Nanobody mutations against a bacterial 4'-phosphopantetheinyl transferase domain-containing protein

Target sequence: MDIWWDDLRSADVGRAAALPDAERARLEELDEPADRGRRLLGALLLQEALRTTRGLPPGATVELDRTCETCGGPHGRPRAADGMGPYLSVSHSGLLVAVAASYQAAVGVDVQRTAAAGKTWDWVVAEARFKAGLPEGAGVVLRLDPPLAGYTAALAVAADEAQVVQHRPWP

Starting nanobody sequence: EVQLVESGGGLVQPGRSLTLSCAASGFTLGRFPSGWYRQAPGKQRELVAAILYSVTKYADSVKGRFTISRDNAKNSIYLQMNSLRPEDTALYYCAARKSSSSAEKYWGQGTQVTVSS

A model of the two together, with the target as the first chain:
């Protein structure tokens, strides 16, 4: 399974043109530039993850379904609209955005700025499991190595074993 | 219909204690991230304490003084607030994540806590 990273310093409104129309429209829901930048980067990373995992050519896009499984509203976790996977998870905190993808198992990723004192790891692990649909203590949890200092991140996988390949879209 | 109902707010003197309760109906809190937020006049709403599974986290300003807990049989979460200070004065809200597939939360109406001599 694979992890992609980006950071807010790479956000540029012109990159929105590379998104599917529905994803680009979602950016307009937010007023704050930093929030729009994080949403833009999350959407771009989701497309990169889909292109890579599906073997699609540069510039190809995949429509996303964001229907909430609980209420039917448009705020659910992202899924490929054709139902063909992979499983996806996205997280952002501070400057960082992370996307995880797997065909083989449900995944959850969580990244947070590391607190000076406290249980950032414990909380990040709990959030990652929750996003993967796992109960407490279940699945495999991997500590990720974020590309910037001062962040803590975990990947949870609904499987007995997991290995991760990390990607950085920076040249 | 999902409801989160806070109770236990009031006027208390500095240094005293107060327990807030939040009861959920139409929704099982159990395994969902849930917690307490507060908003003081003129300030943004901030996280006070959260619980997910057996894991808790706290805002730095309340760590060591406040304790969050959950009672699954009563479908409720609580906030024990000790050593209260005037700066803890705020409207306190209960919140819970709607699902594992959504970042959105259910919110309560809030209960006022006022710490004043």
């Amino acid at each position: 399974m694979d992890i992609w990273w980006d950071d807010l310093r790479s956000a540029d409104v012109g990159r929105a043109a590379a998104l599917p129309d529905a994803e680009r429209a979602r950016l307009e829901e937010l007023d704050e530039p930093a929030d729009r930048g994080r949403r833009l980067l999350g959407a771009l990373l989701l497309q990169e993850a889909l292109r890579t995992t599906r073997g699609l050519p540069p510039g190809a896009t995949v429509e996303l379904d964001r229907t909430c499984e609980t209420c039917g509203g448009p705020h659910g976790r992202p899924r490929a609209a054709d139902g063909m996977g992979p499983y996806l998870s996205v997280s952002h905190s501070g400057l960082l955005v992370a996307v995880a993808a797997s065909y083989q198992a449900a995944v959850g990723v969580d990244v947070q700025r590391t607190a000076a004192a406290g249980k950032t790891w414990d909380w990040v692990v709990a959030e990652a499991r929750f996003k993967a649909g796992l109960p407490e203590g279940a699945g495999v949890v991997l500590r990720l190595d974020p590309p910037l200092a001062g962040y803590t991140a975990a990947l949870a996988v609904a499987a007995d074993e997991a290995q991760v390949v990390q990607h950085r879209p920076w040249p | 219909e999902v409801q989160l109902v806070e109770s236990g707010g009031g006027l208390v003197q500095p240094g005293r204690s107060l327990t807030l309760s939040c009861a959920a109906s139409g929704f099982t809190l159990g395994r969902f991230p849930s917690g307490w937020y507060r908003q003081a006049p003129g300030k943004q709403r901030e996280l006070v304490a959260a619980i997910l599974y057996s894991v808790t986290k706290y805002a730095d300003s309340v760590k060591g003084r406040f304790t969050i807990s959950r009672d699954n049989a009563k479908n409720s979460i609580y906030l024990q607030m000790n050593s209260l200070r005037p700066e803890d004065t705020a409207l306190y809200y209960c919140a819970a994540r709607k699902s594992s597939s959504s970042a959105e939360k259910y919110w309560g109406q809030g209960t006022q806590v006022t710490v004043s001599s």

The site centres on a helical stretch of the target, where W123, A126 and F130 offer a nonpolar surface beside the acidic E127. Target E136 lies in a nearby loop, and the site extends to strand residues S91 and H92 and to loop residues between C68 and H75.

All structures and binding outcomes here are computed predictions, not measurements. Numbering is sequential along each chain and follows no antibody scheme. Each mutant is made from, and compared with, the best design so far, called the baseline.

Mutant 1. What comes of P to I at position 33 in CDR1, with E to I at position 104 in CDR3? Prediction: The pair is helpful and becomes the baseline. Proline touched only target F130, whereas I33 also reaches W123 and E127, plausibly covering the helix better. E104 grazed target H75, and I104 has no steady partner. The nanobody shifts: among other changes, its R97 loses a salt bridge to target E127, while its S100 backbone gains a hydrogen bond there. Neither mutation can be credited alone.

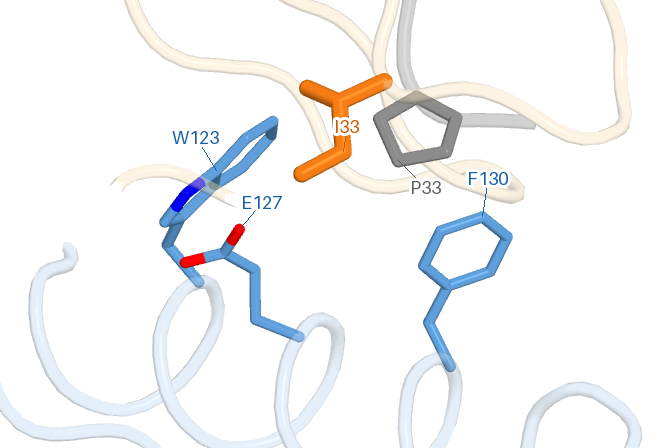
P to I at position 33 beside target W123, E127 and F130, with the old side chain gray, the new one orange and target residues blue. Throughout, dashed lines are the polar contacts of just the one model drawn; a bond that most other predictions lack is treated as absent in the text.

Mutant 2. What about R to K at position 31 in CDR1, with L to I at position 52 in CDR2? Prediction: These are harmless but bring no gain, so the baseline stays. Lysine skims target F130 as arginine did. Isoleucine, nonpolar and the same size as leucine, keeps the contacts with target W123, A126, E127 and F130.

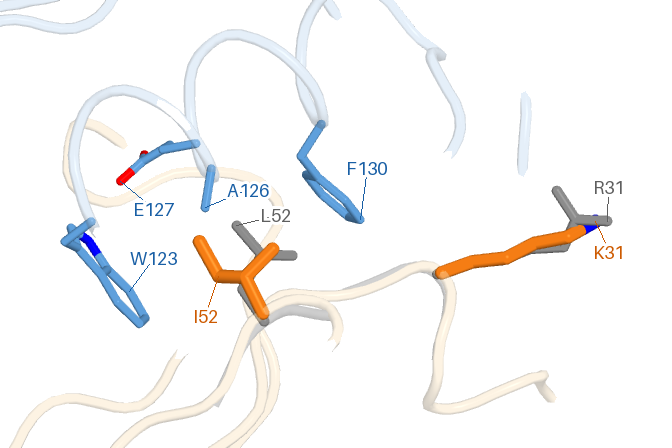
L to I at position 52 and R to K at position 31, with target W123, A126, E127 and F130.

Mutant 3. How does A to I at position 50 in CDR2 fare alongside S to L at position 101 in CDR3? Prediction: The combination is very harmful. Either residue at 50 rests against target W123. S101 hydrogen-bonded to target S91 and H92, but leucine has no hydroxyl and finds no lasting contact. Losing that polar anchor is a likely cause, though added bulk at 50 may contribute.

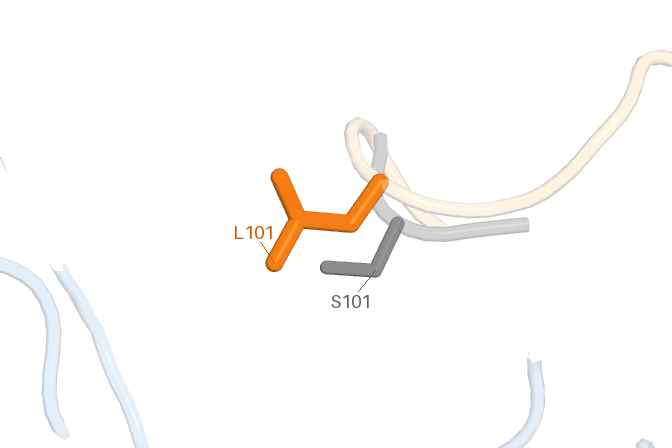
S to L at position 101, with the old binder laid onto the new pose.

Mutant 4. What does L to F at position 52 do? Prediction: It is severely harmful. Leucine lay against target W123, A126, E127 and F130, whereas the mutant cannot be placed reliably. Since isoleucine is tolerated, the rigid aromatic ring is probably too large for this spot.

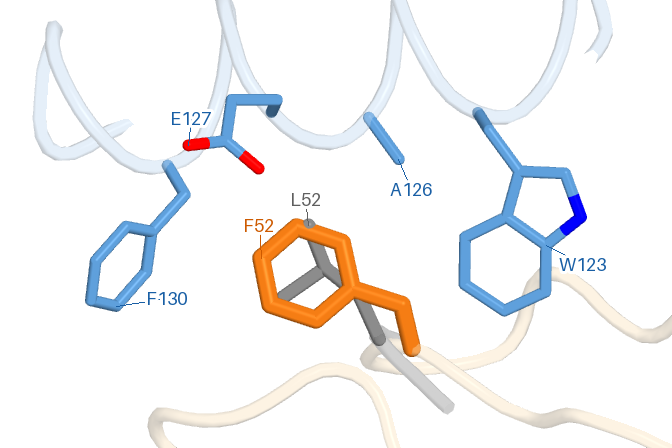
L to F at position 52, with target W123, A126, E127 and F130.

Mutant 5. What follows from R to T at position 31, with V to M at position 55 in CDR2? Prediction: Together they are very harmful. R31 only brushed target F130, while V55 sat against D122, W123 and A126. No dependable binding geometry emerges for the mutant. The longer methionine may fit the helix poorly, but the two effects cannot be separated.

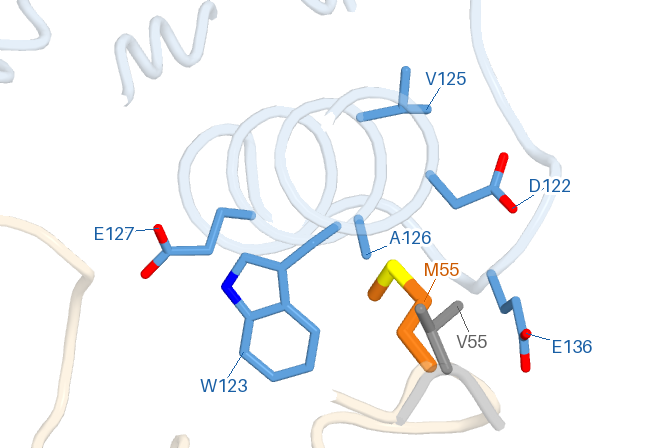
V to M at position 55, laid onto the earlier pose, with target D122, W123, A126 and neighbours.

Mutant 6. How does the design respond to Y to V at position 53 in CDR2? Prediction: The mutation is strongly harmful. Tyrosine contacted target A126, R129, F130, P135 and E136, and hydrogen-bonded to the backbone of F130 and L134. Valine has neither the reach nor the hydroxyl, which may explain why the nanobody's placement becomes uncertain.

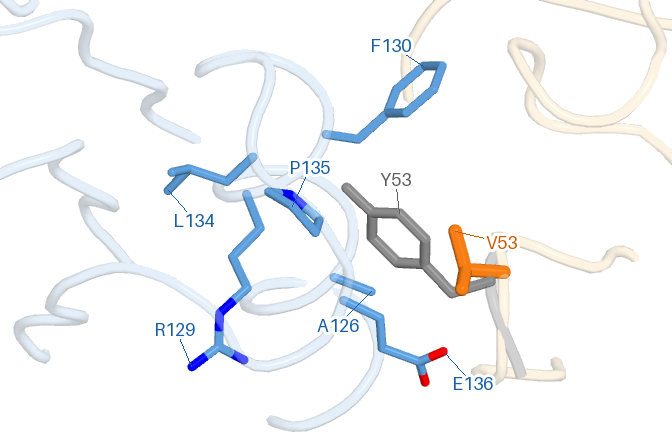
Y to V at position 53, laid onto the earlier pose, with target A126, R129, F130 and L134 to E136.

Mutant 7. What is the effect of F to S at position 32 in CDR1? Prediction: It is harmful. Phenylalanine leaned on target T70, while the small, polar serine merely grazes F130. The nanobody moves, and its S99 and S100 lose a contact with target K131 and a backbone hydrogen bond to E127, respectively. The ring may help hold the binder's orientation.

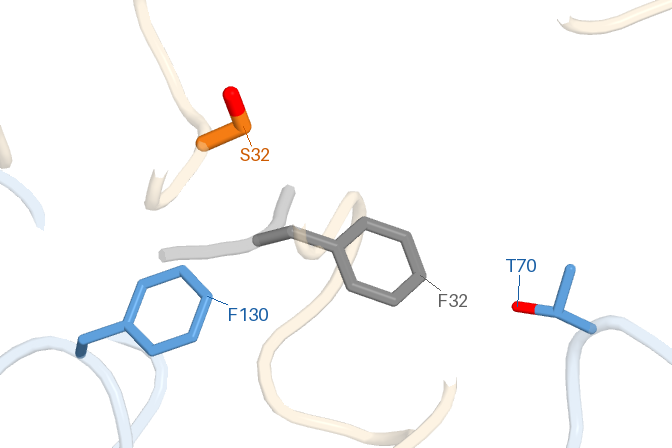
F to S at position 32, with target T70 and F130.

Mutant 8. What about S to G at position 54 in CDR2, with K to A at position 98 in CDR3? Prediction: This pair is harmful. Glycine keeps the backbone hydrogen bond to target E136 but lacks serine's side-chain bond. K98 lightly touched target T70 and F130, and alanine grazes only F130. Binder S101 also loses hydrogen bonds to target S91 and H92. The thinner polar network is a plausible cause, and either mutation could contribute.

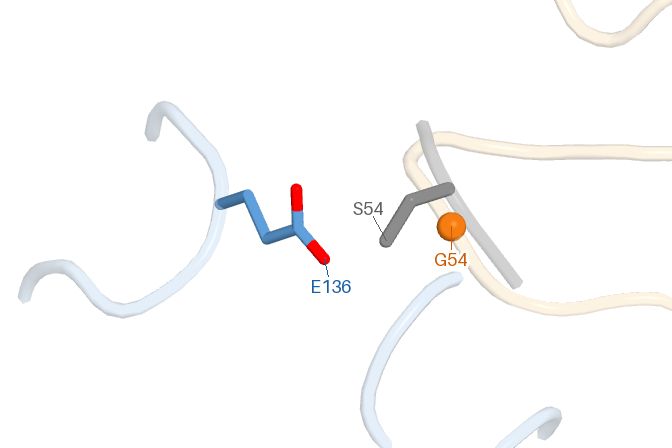
S to G at position 54, with target E136.

Mutant 9. How does F to W at position 32 fare? Prediction: It is harmless, with no advantage, and is not kept. The ring's contact moves from target T70 to H75, and binder K105 loses its hydrogen bond to H75. Set beside the serine result, this suggests that either large aromatic residue can serve here.

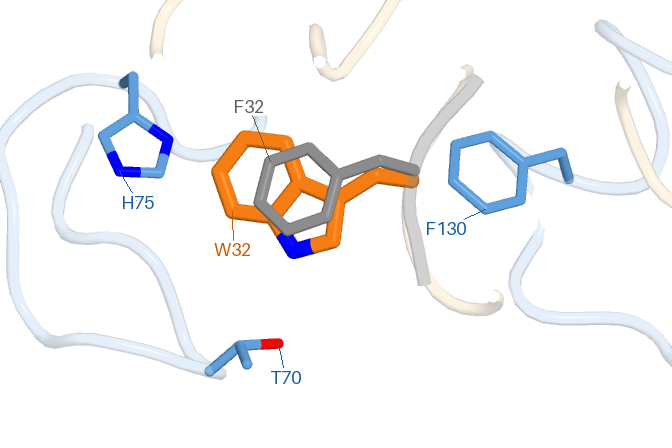
F to W at position 32, with target T70, H75 and F130.

Mutant 10. What does R to Y at position 97 in CDR3 do? Prediction: It is helpful, and this mutant becomes the baseline. Arginine had no steady partner in the previous baseline, and tyrosine only brushes target F130, so direct contact explains little. Binder R31, F32 and K98 gain contacts with target T70, C71 and C68, respectively, while binder K105 lets go of H75 and K63 loses its hydrogen bond to target A117. Tyrosine may act indirectly, by reseating the binder's loops.

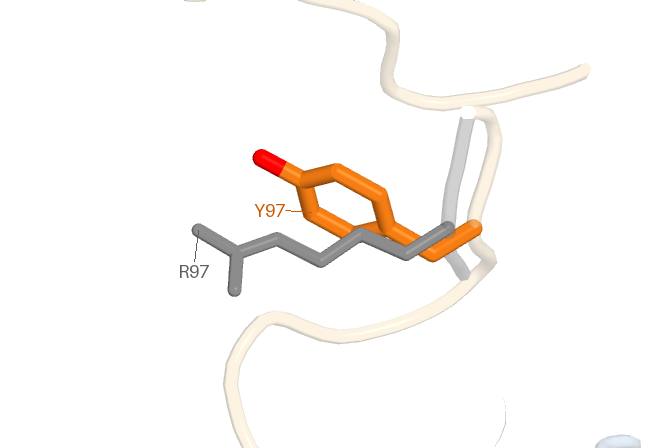
R to Y at position 97.

Mutant 11. What comes of L to Y at position 52, with S to R at position 54? Prediction: The two are very harmful together. Leucine's fit on the helix and serine's hydrogen bonds to target E136 give way to an unresolved placement. Tyrosine may crowd the site, as suspected for phenylalanine, and arginine may be too long despite a charge that complements E136. Their separate effects are unknown.

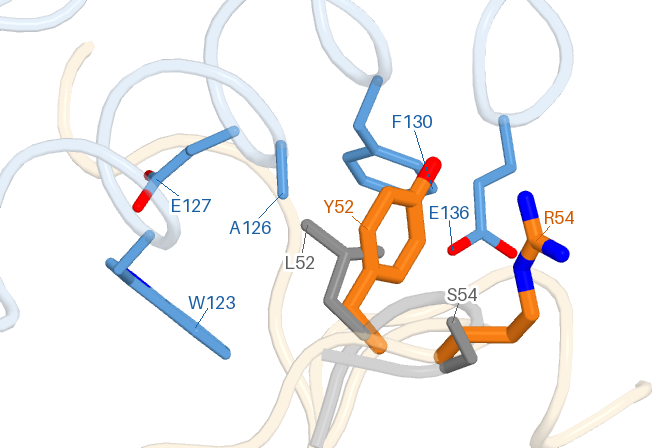
L to Y at position 52 and S to R at position 54, laid onto the earlier pose, with target W123, A126, E127, F130 and E136.

Mutant 12. What is the effect of I to V at position 104? Prediction: The change is neutral, and the baseline stands. In the current baseline, I104 rests on target P74 and H75. The shorter valine keeps only H75, suggesting that the P74 contact is dispensable.

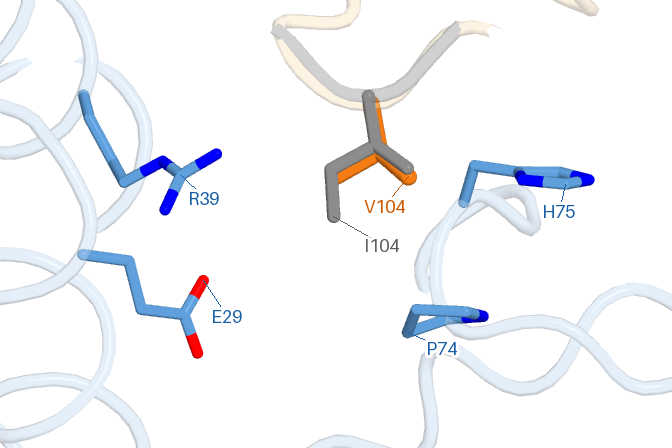
I to V at position 104, with target E29, R39, P74 and H75.

Mutant 13. What follows from Y to M at position 53? Prediction: Methionine is severely harmful. Tyrosine bridged the target helix and the loop from L134 to E136, and without it no trustworthy complex emerges. Like valine, methionine is nonpolar but lacks the ring and hydroxyl, so hydrophobicity alone seems insufficient.

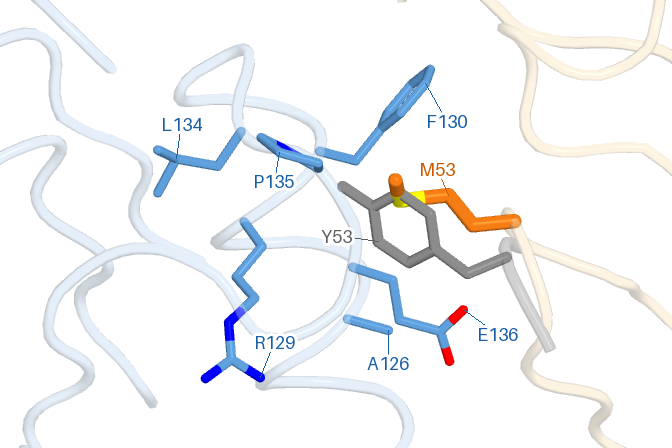
Y to M at position 53, laid onto the earlier pose, with target A126, R129, F130 and L134 to E136.

Mutant 14. How does the design respond to V to G at position 55? Prediction: The mutation is very harmful. Valine covered target D122, W123 and A126, whereas the mutant has no reliable docking position. Glycine removes that nonpolar cover and may also loosen CDR2.

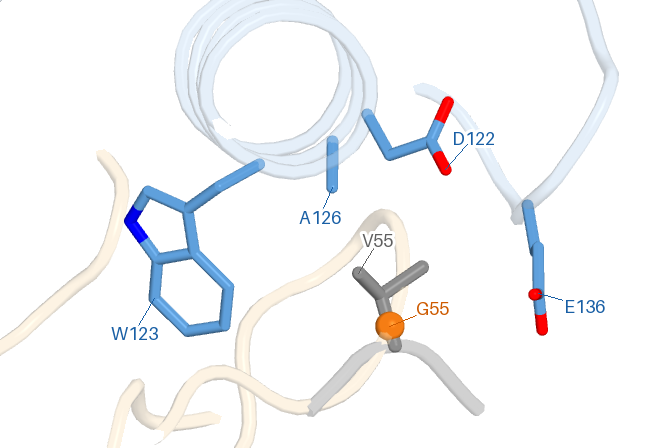
V to G at position 55, laid onto the earlier pose, with target D122, W123, A126 and E136.

Mutant 15. What about I to P at position 33, with K to Q at position 57 in CDR2? Prediction: This combination is strongly harmful. Proline keeps target F130 but loses W123 and E127. Glutamine still touches target W123 and adds K119, but lacks lysine's hydrogen bond to Q112. The nanobody shifts, and its R31, F32 and L52 lose contact with target T70, C71 and E127, respectively. As in mutant 1, the design with I33 fares better, though neither comparison isolates it.

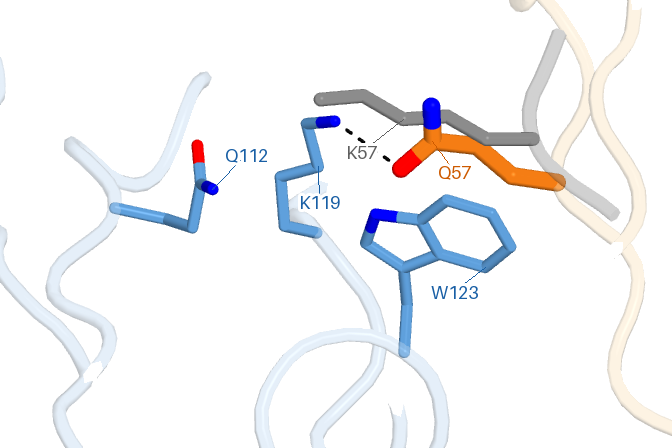
K to Q at position 57, with target Q112, K119 and W123.

The best design is mutant 10, predicted to be far better than the start. It carries P to I at position 33, R to Y at position 97 and E to I at position 104.

Final nanobody sequence: EVQLVESGGGLVQPGRSLTLSCAASGFTLGRFISGWYRQAPGKQRELVAAILYSVTKYADSVKGRFTISRDNAKNSIYLQMNSLRPEDTALYYCAAYKSSSSAIKYWGQGTQVTVSS

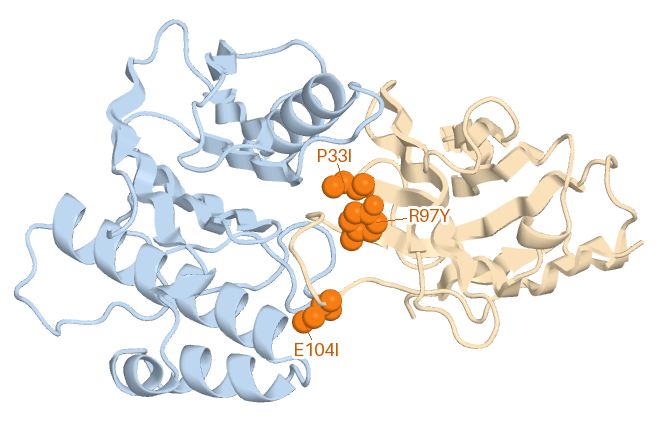
The final complex, with the target pale blue, the binder pale orange and side chains that differ from the start as orange spheres.

The predictions favor a binder that covers target W123, A126 and F130 with aliphatic side chains: leucine or isoleucine at 52, valine at 55 and probably isoleucine at 33. They strongly favor tyrosine at 53, which combines ring packing with hydrogen bonds to the target backbone. They also prefer a large aromatic residue at 32 and tyrosine over arginine at 97, and accept isoleucine or valine at 104. Paired mutations suggest keeping serines at 54 and 101, facing target E136 and H92. The changes to avoid are aromatic bulk at 52, valine or methionine at 53, glycine at 55 and serine at 32.